# Designing an antibody Fv against LeuO

The target is the probable HTH-type transcriptional regulator LeuO from Salmonella enterica I.

Target sequence: MPEVKTEKPHLLDMGKPQLRMVDLNLLTVFDAVMQEQNITRAAHTLGMSQPAVSNAVARLKVMFNDELFVRYGRGIQPTARAFQLFGSVRQALQLGAK

Starting heavy (HC) and light (LC) chains, each numbered sequentially: VH: EVQLEQSGAELMKPGASVKISCKATGYDITYFKMEWIKQRPGHSLEWIGEINAMFGKAYYNEKVKGKVTFTADASSNTAYMQLSSLTSEDSAVYYCARDGGPFAYWGQGTTLTVSS VL: DIELTQSPATLSVTPGDSVSLSCRASQSVDKYLHWYQQKSHESPRLLIKYASKLESGIPSRFSGSGSGTDFTLSINSVETEDFGVYFCQQSNVDIDTFGGGTKLDIK

Co-folded model of the target and the binder:
Amino acid sequence: MPEVKTEKPHLLDMGKPQLRMVDLNLLTVFDAVMQEQNITRAAHTLGMSQPAVSNAVARLKVMFNDELFVRYGRGIQPTARAFQLFGSVRQALQLGAK
Amino acid sequence: EVQLEQSGAELMKPGASVKISCKATGYDITYFKMEWIKQRPGHSLEWIGEINAMFGKAYYNEKVKGKVTFTADASSNTAYMQLSSLTSEDSAVYYCARDGGPFAYWGQGTTLTVSS
Amino acid sequence: DIELTQSPATLSVTPGDSVSLSCRASQSVDKYLHWYQQKSHESPRLLIKYASKLESGIPSRFSGSGSGTDFTLSINSVETEDFGVYFCQQSNVDIDTFGGGTKLDIK
Repeated sequence: MPEVKTEKPHLLDMGKPQLRMVDLNLLTVFDAVMQEQNITRAAHTLGMSQPAVSNAVARLKVMFNDELFVRYGRGIQPTARAFQLFGSVRQALQLGAK
Repeated sequence: EVQLEQSGAELMKPGASVKISCKATGYDITYFKMEWIKQRPGHSLEWIGEINAMFGKAYYNEKVKGKVTFTADASSNTAYMQLSSLTSEDSAVYYCARDGGPFAYWGQGTTLTVSS
Repeated sequence: DIELTQSPATLSVTPGDSVSLSCRASQSVDKYLHWYQQKSHESPRLLIKYASKLESGIPSRFSGSGSGTDFTLSINSVETEDFGVYFCQQSNVDIDTFGGGTKLDIK
């Protein structure tokens, strides 16, 4: 529907204004959480507090309109949407962060 | 249907290394962490670690640091656990399980016996 | 690590008896406590998740209760197929840990 009447929320298809609104620091958090699948471990890897990582994840959920990660034991499980986005996020970080 | 099929029983000598496999069917292992659990006779079940197969990223219980290595092969949908420098303390049944809070899917177990 | 203490270690009963198995955590695990059955030469089987939720396909004679540190698995009218070892497991914090198990034997 956003693909029909609203913006396509795919990272590569976000368009110029949405890409400029994307905080690269948030994408770095997304990448770390995908790799660790554990908020506490991701926080350690990033040198951030656990509340800061949780807040960044909350912002990512709004940006991508998806839960992205759900509680699963003492860790988290990425949603199907999170896996779909991951390739594009990794590519954006490799091209833009350095 | 999700199924985890483990490799067969192993009889090993002290000091050797062994590699146990866990083949998944019914899902893609890159989307769920694979967990490994040890059960010695007369002892509690012990979580030994997990692997994120998409990244090849493993996380180990500190108690097994340096003893165990996890790997995964996405093309064969199979996870592996290698144990090195085997001792009699490594004799146990080893299970793979899909990410466990709770553990709903278990392999059938692989019995490892280490004897002189 | 969170220690889970199960009691009794062994419980001998006659089919038809109703029983309760105890699991106590060294610190709160909230409701993140799960119960498994393991029969001889088999892998564990999930019975109860999140303290009280019956897993699909498990008979309704099994039930769980408790929160925080004290948990109970109840079996109403034990059947011959219920004999085996029962484990509790926490998934709240730290690494996953298991209780030592309670063996349910025929009297």

All structures and binding effects described here are computed predictions, and none has been measured.

## 1. HC K33T/K57S/G100H

HC Lys33 rests against the target's Gln37, HC Lys57 forms a salt bridge with the target's Glu36, and HC Gly100 makes no steady contact. What happens when both lysines shorten and the glycine becomes histidine?

The modelled interaction gets weaker, and the variant has no reliable placement on the target. Serine cannot replace the salt bridge, a plausible cost, though any of the three edits could be responsible.

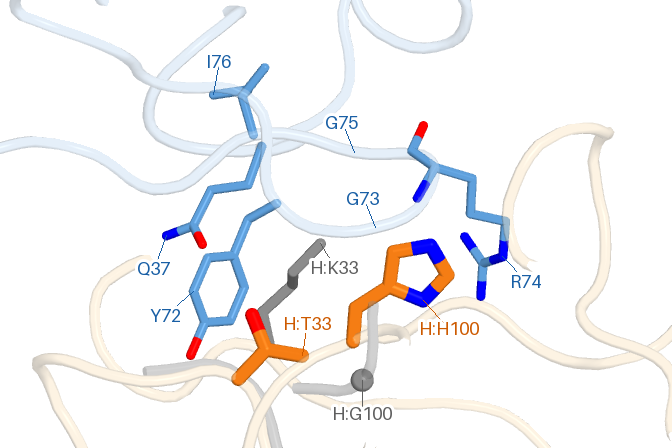
HC K33T/G100H laid onto the earlier pose near target Gln37 and Tyr72 to Ile76, with old side chains gray, new ones orange and target residues blue. In every panel, a dashed line is a polar contact in that particular model; the text goes by what most predictions agree on, which may be fewer bonds.

## 2. HC T30P/E50F/G101F

HC Glu50, in CDR-H2, pairs with the target's Arg41 and Arg74, while HC Thr30 and HC Gly101 only graze target Phe83 and Gly73, respectively. Can a proline and two aromatic rings serve here?

The set is predicted to be damaging, and the pose becomes uncertain. Removing an acid from between two arginines is the likeliest problem, although that edit is not tested alone.

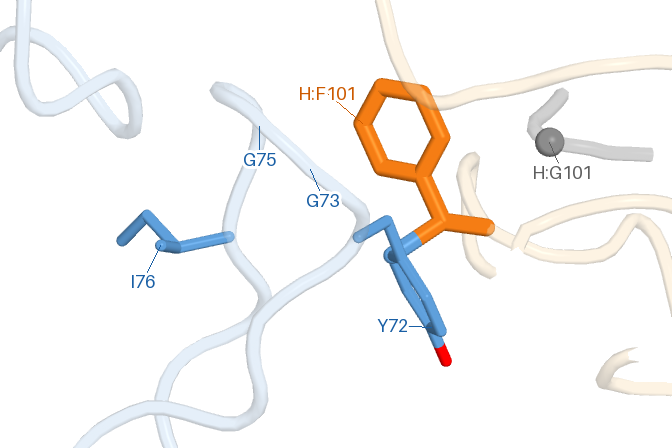
HC G101F near target Tyr72, Gly73, Gly75 and Ile76.

## 3. HC Y31V/M54A

HC Tyr31 lies against the target's Phe83 and hydrogen-bonds through its backbone to target Gln77. HC Met54 contacts target Phe83 and Phe86. Will smaller hydrophobic residues do?

The result is a predicted loss, with no dependable pose. Valine and alanine are probably too short to cover the two phenylalanines.

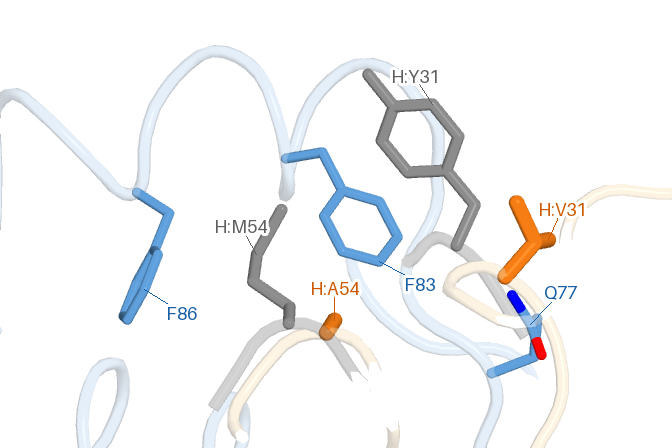
HC Y31V/M54A beside target Gln77, Phe83 and Phe86.

## 4. LC K31S/S91D/D96V

In CDR-L3, LC Ser91 touches the target's Gly73 and shares a backbone hydrogen bond with target Arg74, which also forms a salt bridge with LC Asp96. LC Lys31 has no steady partner. What follows from dropping the lysine and moving the acid from 96 to 91?

The modelled interaction gets stronger, and this becomes the working design. LC Asp91 keeps the backbone bond, both it and LC Val96 lie against Arg74, and LC Ser31 remains out of contact. HC Glu35 now pairs with Arg74, and LC Asp94 hydrogen-bonds to target Asn38.

There are costs: HC Lys33 sits near Arg74's like charge, HC Trp47 leaves that arginine, and LC Tyr32 and Asn92 lose target Arg71. Still, Arg74 seems better housed, with nonpolar contact for its stem and an acid for its tip.

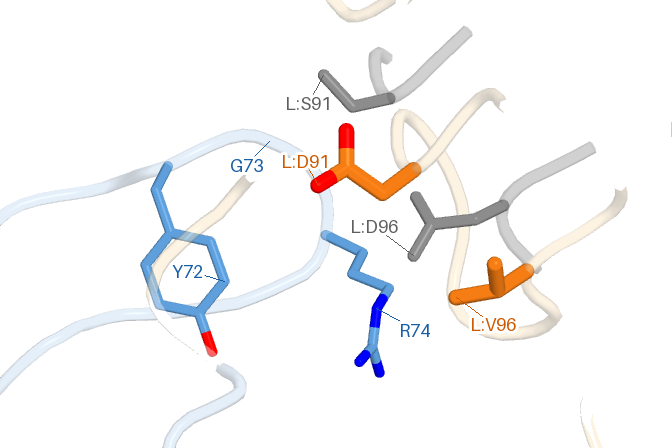
LC S91D/D96V beside target Tyr72, Gly73 and Arg74.

## 5. HC F32R/N52D/Y59F

HC Phe32 touches the target's Gln77, HC Asn52 hydrogen-bonds to the backbone of target Met34 and Gln35, and HC Tyr59 leans on target Arg41. Can these sites take two new charges and lose a hydroxyl?

The variant is predicted to bind much worse and finds no settled position. Aspartate cannot donate hydrogen bonds to backbone carbonyls as asparagine can, which may explain part of the loss.

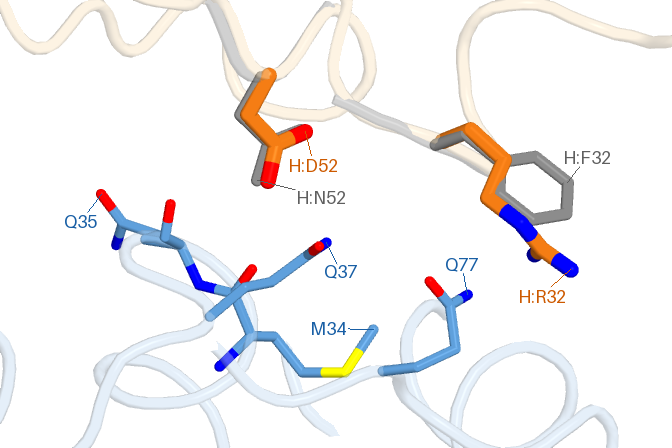
HC N52D/F32R laid onto the earlier pose, with target Met34, Gln35, Gln37 and Gln77.

## 6. HC Y59F/G100S and LC Y32D

HC Tyr59 contacts the target's Arg41, HC Gly100 brushes target Tyr72, and LC Tyr32 covers target Tyr72 and Gly73. How does the design fare with both tyrosines replaced and a serine added?

A large predicted loss follows, and the pose is unreliable. Aspartate probably cannot match the broad surface of LC Tyr32. HC Y59F has now appeared in two large losses, but never alone.

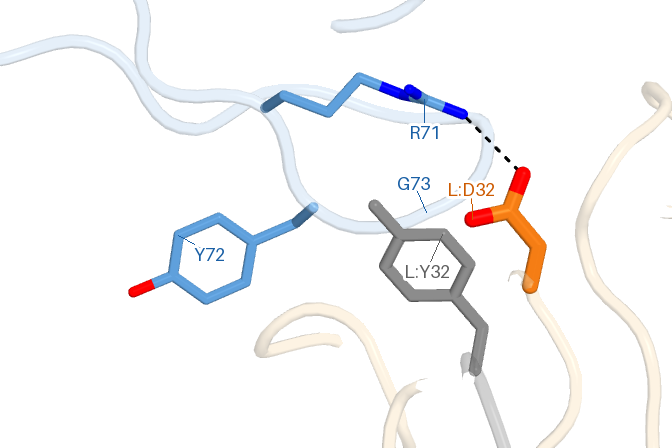
LC Y32D beside target Arg71, Tyr72 and Gly73.

## 7. HC F32L/G101L

HC Phe32 sits against the target's Gln77, and HC Gly101, in CDR-H3, just reaches target Tyr72. Does leucine suit both places?

The modelled interaction gets much weaker, leaving no trustworthy pose. Leucine may be a poor substitute for the flat ring at 32, or it may restrict a loop that relies on glycine's flexibility.

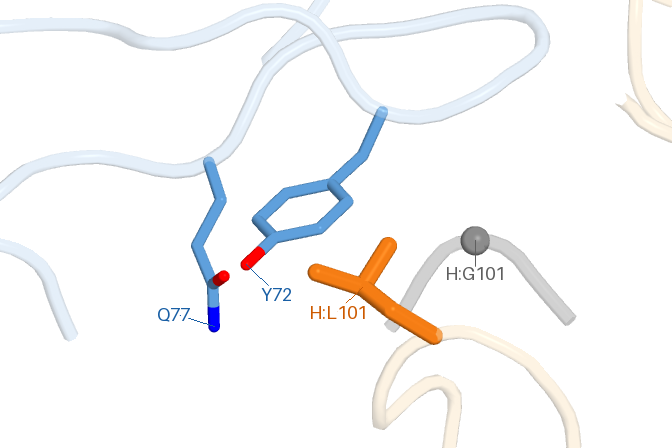
HC G101L with target Tyr72 and Gln77.

## 8. HC G101L and LC Y50R

HC Gly101 and LC Tyr50 each make only slight contact with the target's Tyr72. What if the same leucine comes with an arginine in CDR-L2?

This pair is predicted to bind worse. HC Leu101 does settle against Tyr72, but LC Arg50 finds no steady partner, and HC Lys57 loses a contact with target Gln35. An added contact need not improve the whole design. Since a pose survives with Leu101 here, HC F32L may have contributed to the larger loss in trial 7.

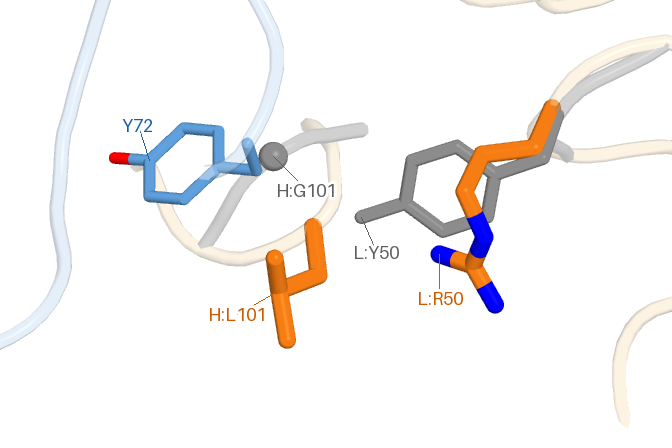
HC G101L and LC Y50R near target Tyr72, with the old binder laid onto the new pose.

## 9. HC K33E and LC D94P

HC Lys33 touches the target's Gln37 but lies close to the positive charges of target Arg41 and Arg74. LC Asp94 hydrogen-bonds to target Asn38. Does a charge reversal at 33, with proline at 94, pay off?

The pair is predicted to be severely damaging, and no clear pose emerges. Any relief of repulsion may be outweighed by losing the lysine's fit against Gln37 or the aspartate's hydrogen bond.

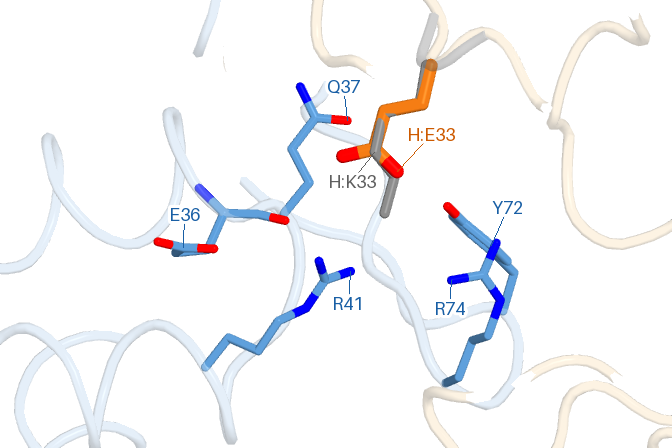
HC K33E laid onto the earlier pose, among target Glu36, Gln37, Arg41, Tyr72 and Arg74.

## 10. HC D99Y and LC D94W

HC Asp99 touches and hydrogen-bonds to the target's Tyr72, while LC Asp94 bonds to target Asn38. Can aromatic residues replace both acids?

The predicted loss is large, and the binder's placement is uncertain. Two negative charges disappear from an arginine-rich site, and LC Asp94 is again replaced, but this trial cannot separate the two edits.

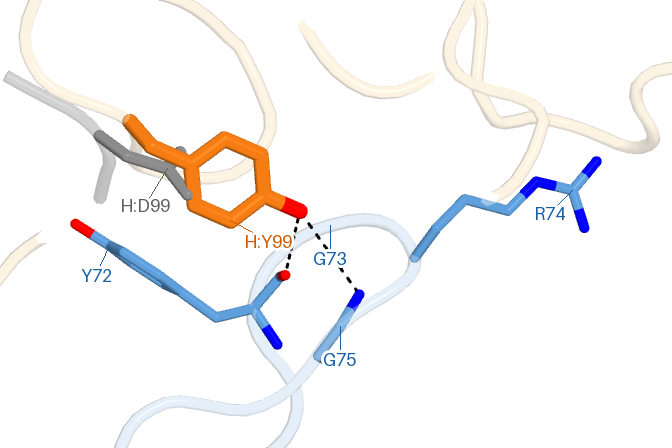
HC D99Y beside target Tyr72, Gly73, Arg74 and Gly75.

## 11. LC Y50V/V93L

LC Tyr50 lightly touches the target's Tyr72, and LC Val93 is at the fringe of target Arg74. What do two aliphatic replacements at the rim achieve?

The modelled interaction gets weaker. LC Val50 only skims target Gly73. The backbone of LC Leu93 bonds to target Asn38, while LC Asp94 gives up that partner and rests on target Arg41. LC Tyr32 regains target Arg71. These exchanges do not clearly explain the loss.

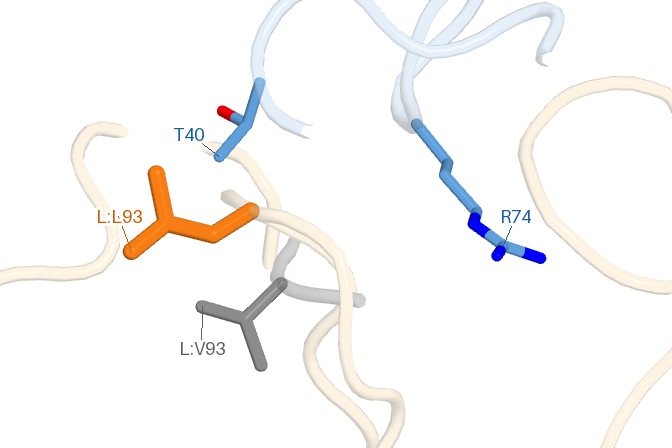
LC V93L near target Thr40 and Arg74.

## 12. HC A53P/F55S

In CDR-H2, HC Ala53 has no steady contact, whereas HC Phe55 spreads over the target's Met34, Gln35, Phe86 and Arg90. What comes of adding a proline and exchanging that ring for serine?

The pair is predicted to be advantageous and is carried forward. HC Ser55 touches Gln35 and hydrogen-bonds to its backbone. HC Met54 now also reaches Met34, and HC Glu50 and LC Asp94 lie against target Arg41. HC Pro53 has no steady partner but may stiffen the loop. A small polar residue could let the loop sit closer to the helix, though the credit belongs to the pair.

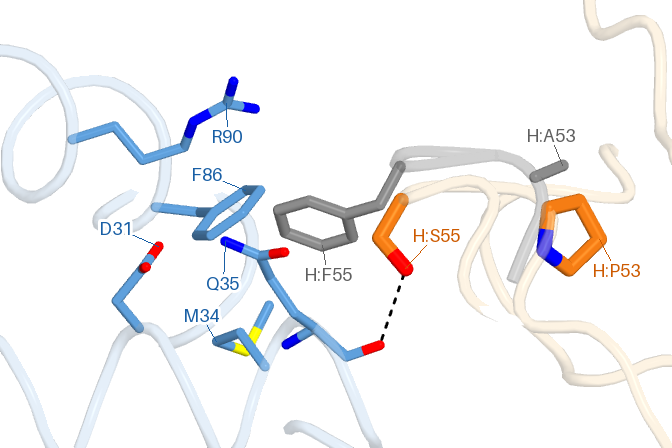
HC F55S/A53P near target Asp31, Met34, Gln35, Phe86 and Arg90.

## 13. HC K33H/G100D

HC Lys33 now hydrogen-bonds to the backbone of the target's Gln37, still close to target Arg41 and Arg74. HC Gly100 grazes target Tyr72. Would less positive charge and an extra acid suit this surface?

The variant is predicted to bind far worse, with no reliable pose. Histidine may not reach the backbone as lysine does, and aspartate may strain the glycine-rich CDR-H3.

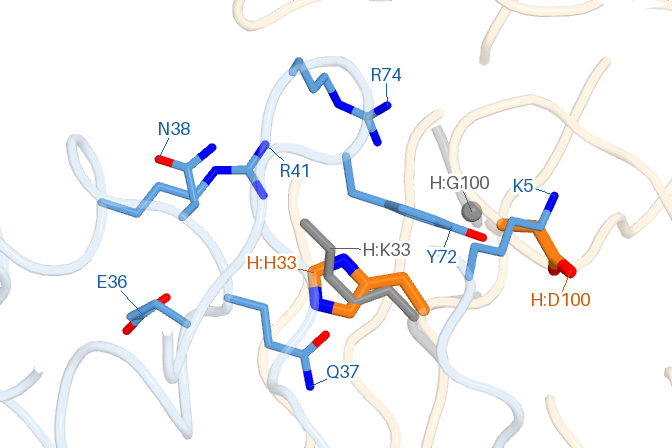
HC K33H/G100D with target Lys5, Glu36, Gln37, Asn38, Arg41, Tyr72 and Arg74.

## 14. HC D99Y and LC I95P

HC Asp99 contacts the target's Tyr72 and now forms a salt bridge with target Arg74. LC Ile95 has no steady contact. How does tyrosine at 99 fare alongside a proline in CDR-L3?

This time there is a predicted gain, and both edits join the working design. HC Tyr99 lies against target Tyr72 and Gly75 and hydrogen-bonds to the Gly75 backbone. LC Pro95 stays out of contact and may shape its loop.

HC Lys33 and LC Tyr50 gain bonds to the backbone of target Glu36 and Tyr72, respectively, and LC Tyr32 lies against target Arg71, although some packing at target Arg41 and Gln35 is lost. The contrast with trial 10 points to LC D94W as the problem there, but CDR-H2 has also changed since then.

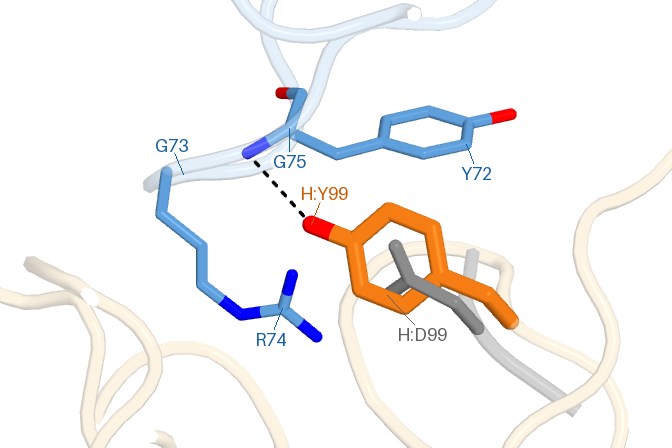
HC D99Y with target residues Tyr72 to Gly75.

## 15. HC Y99F/G101R

HC Tyr99 contacts the target's Tyr72 and Gly75, bonding to the latter's backbone, and HC Gly101 brushes Tyr72. What happens without the hydroxyl and with arginine nearby?

The modelled interaction gets far weaker. HC Phe99 keeps the ring contacts and adds target Ile76, and HC Arg101 rests on Tyr72. However, the Gly75 bond disappears, as do the three gains just made by HC Lys33, LC Tyr32 and LC Tyr50. The hydroxyl may anchor this arrangement, or the arginine may disrupt it.

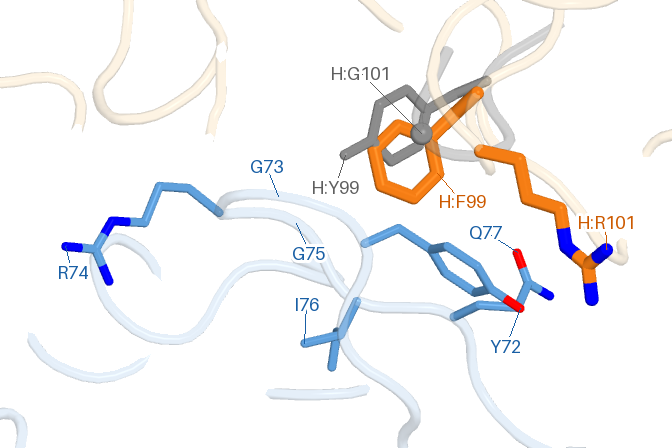
HC Y99F/G101R beside target residues Tyr72 to Gln77.

## 16. HC K33D/G100W and LC Y32D

HC Lys33 bonds to the backbone of the target's Glu36 and Gln37, and HC Gly100 skims target Tyr72. LC Tyr32 covers target Arg71, Tyr72 and Gly73 and hydrogen-bonds to Arg71. Can two acids and a tryptophan take their places?

The outcome is a large predicted loss, without a dependable pose. Charge complementarity probably cannot make up for the lysine's reach and the tyrosine's surface, and tryptophan may crowd CDR-H3.

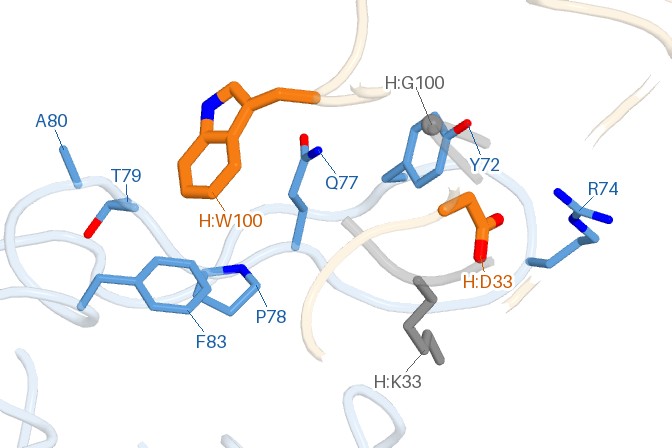
HC K33D/G100W with target Tyr72, Arg74, Gln77, Pro78, Thr79, Ala80 and Phe83.

## The final design

The best design comes from trial 14 and carries HC A53P/F55S/D99Y and LC K31S/S91D/I95P/D96V. It is predicted to bind far better than the start, with a confidently modelled interface.

Final sequences: VH: EVQLEQSGAELMKPGASVKISCKATGYDITYFKMEWIKQRPGHSLEWIGEINPMSGKAYYNEKVKGKVTFTADASSNTAYMQLSSLTSEDSAVYYCARYGGPFAYWGQGTTLTVSS VL: DIELTQSPATLSVTPGDSVSLSCRASQSVDSYLHWYQQKSHESPRLLIKYASKLESGIPSRFSGSGSGTDFTLSINSVETEDFGVYFCQQDNVDPVTFGGGTKLDIK

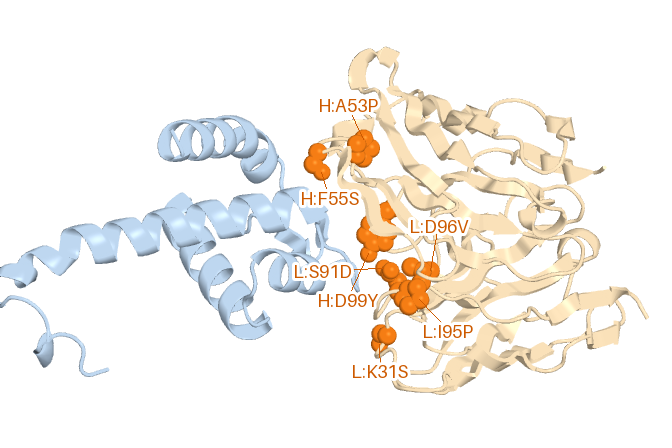
The whole final complex, with the target pale blue, the binder pale orange and side chains that differ from the start as orange spheres.

## What the predictions favor

Since every trial combines edits, these preferences for single positions are inferences.

The target's Arg74 and Arg41 call for acids. HC Glu50 and LC Asp94 pair with both, while HC Glu35 and LC Asp91 pair with Arg74, which also has a nonpolar neighbor in LC Val96. HC Tyr59 flanks Arg41.

The target's stretch from Arg71 to Gly75 favors tyrosines that offer both a ring and a hydrogen bond, at HC 99, LC 32 and LC 50. Target Gln77, Phe83 and Phe86 suit the sizeable hydrophobic side chains of HC Phe32, Tyr31 and Met54. From target Met34 to Gln37, the backbone takes hydrogen bonds from HC Lys33, Asn52 and Ser55, while HC Lys57 pairs with target Glu36. Prolines at HC 53 and LC 95 accompany predicted gains without steadily touching the target.

The predictions argue against replacing HC Lys33, despite its positive neighbors, and against removing the acids at HC 50 and LC 94. They also disfavor shrinking the hydrophobic residues over target Phe83 or adding side chains at HC Gly100 and Gly101.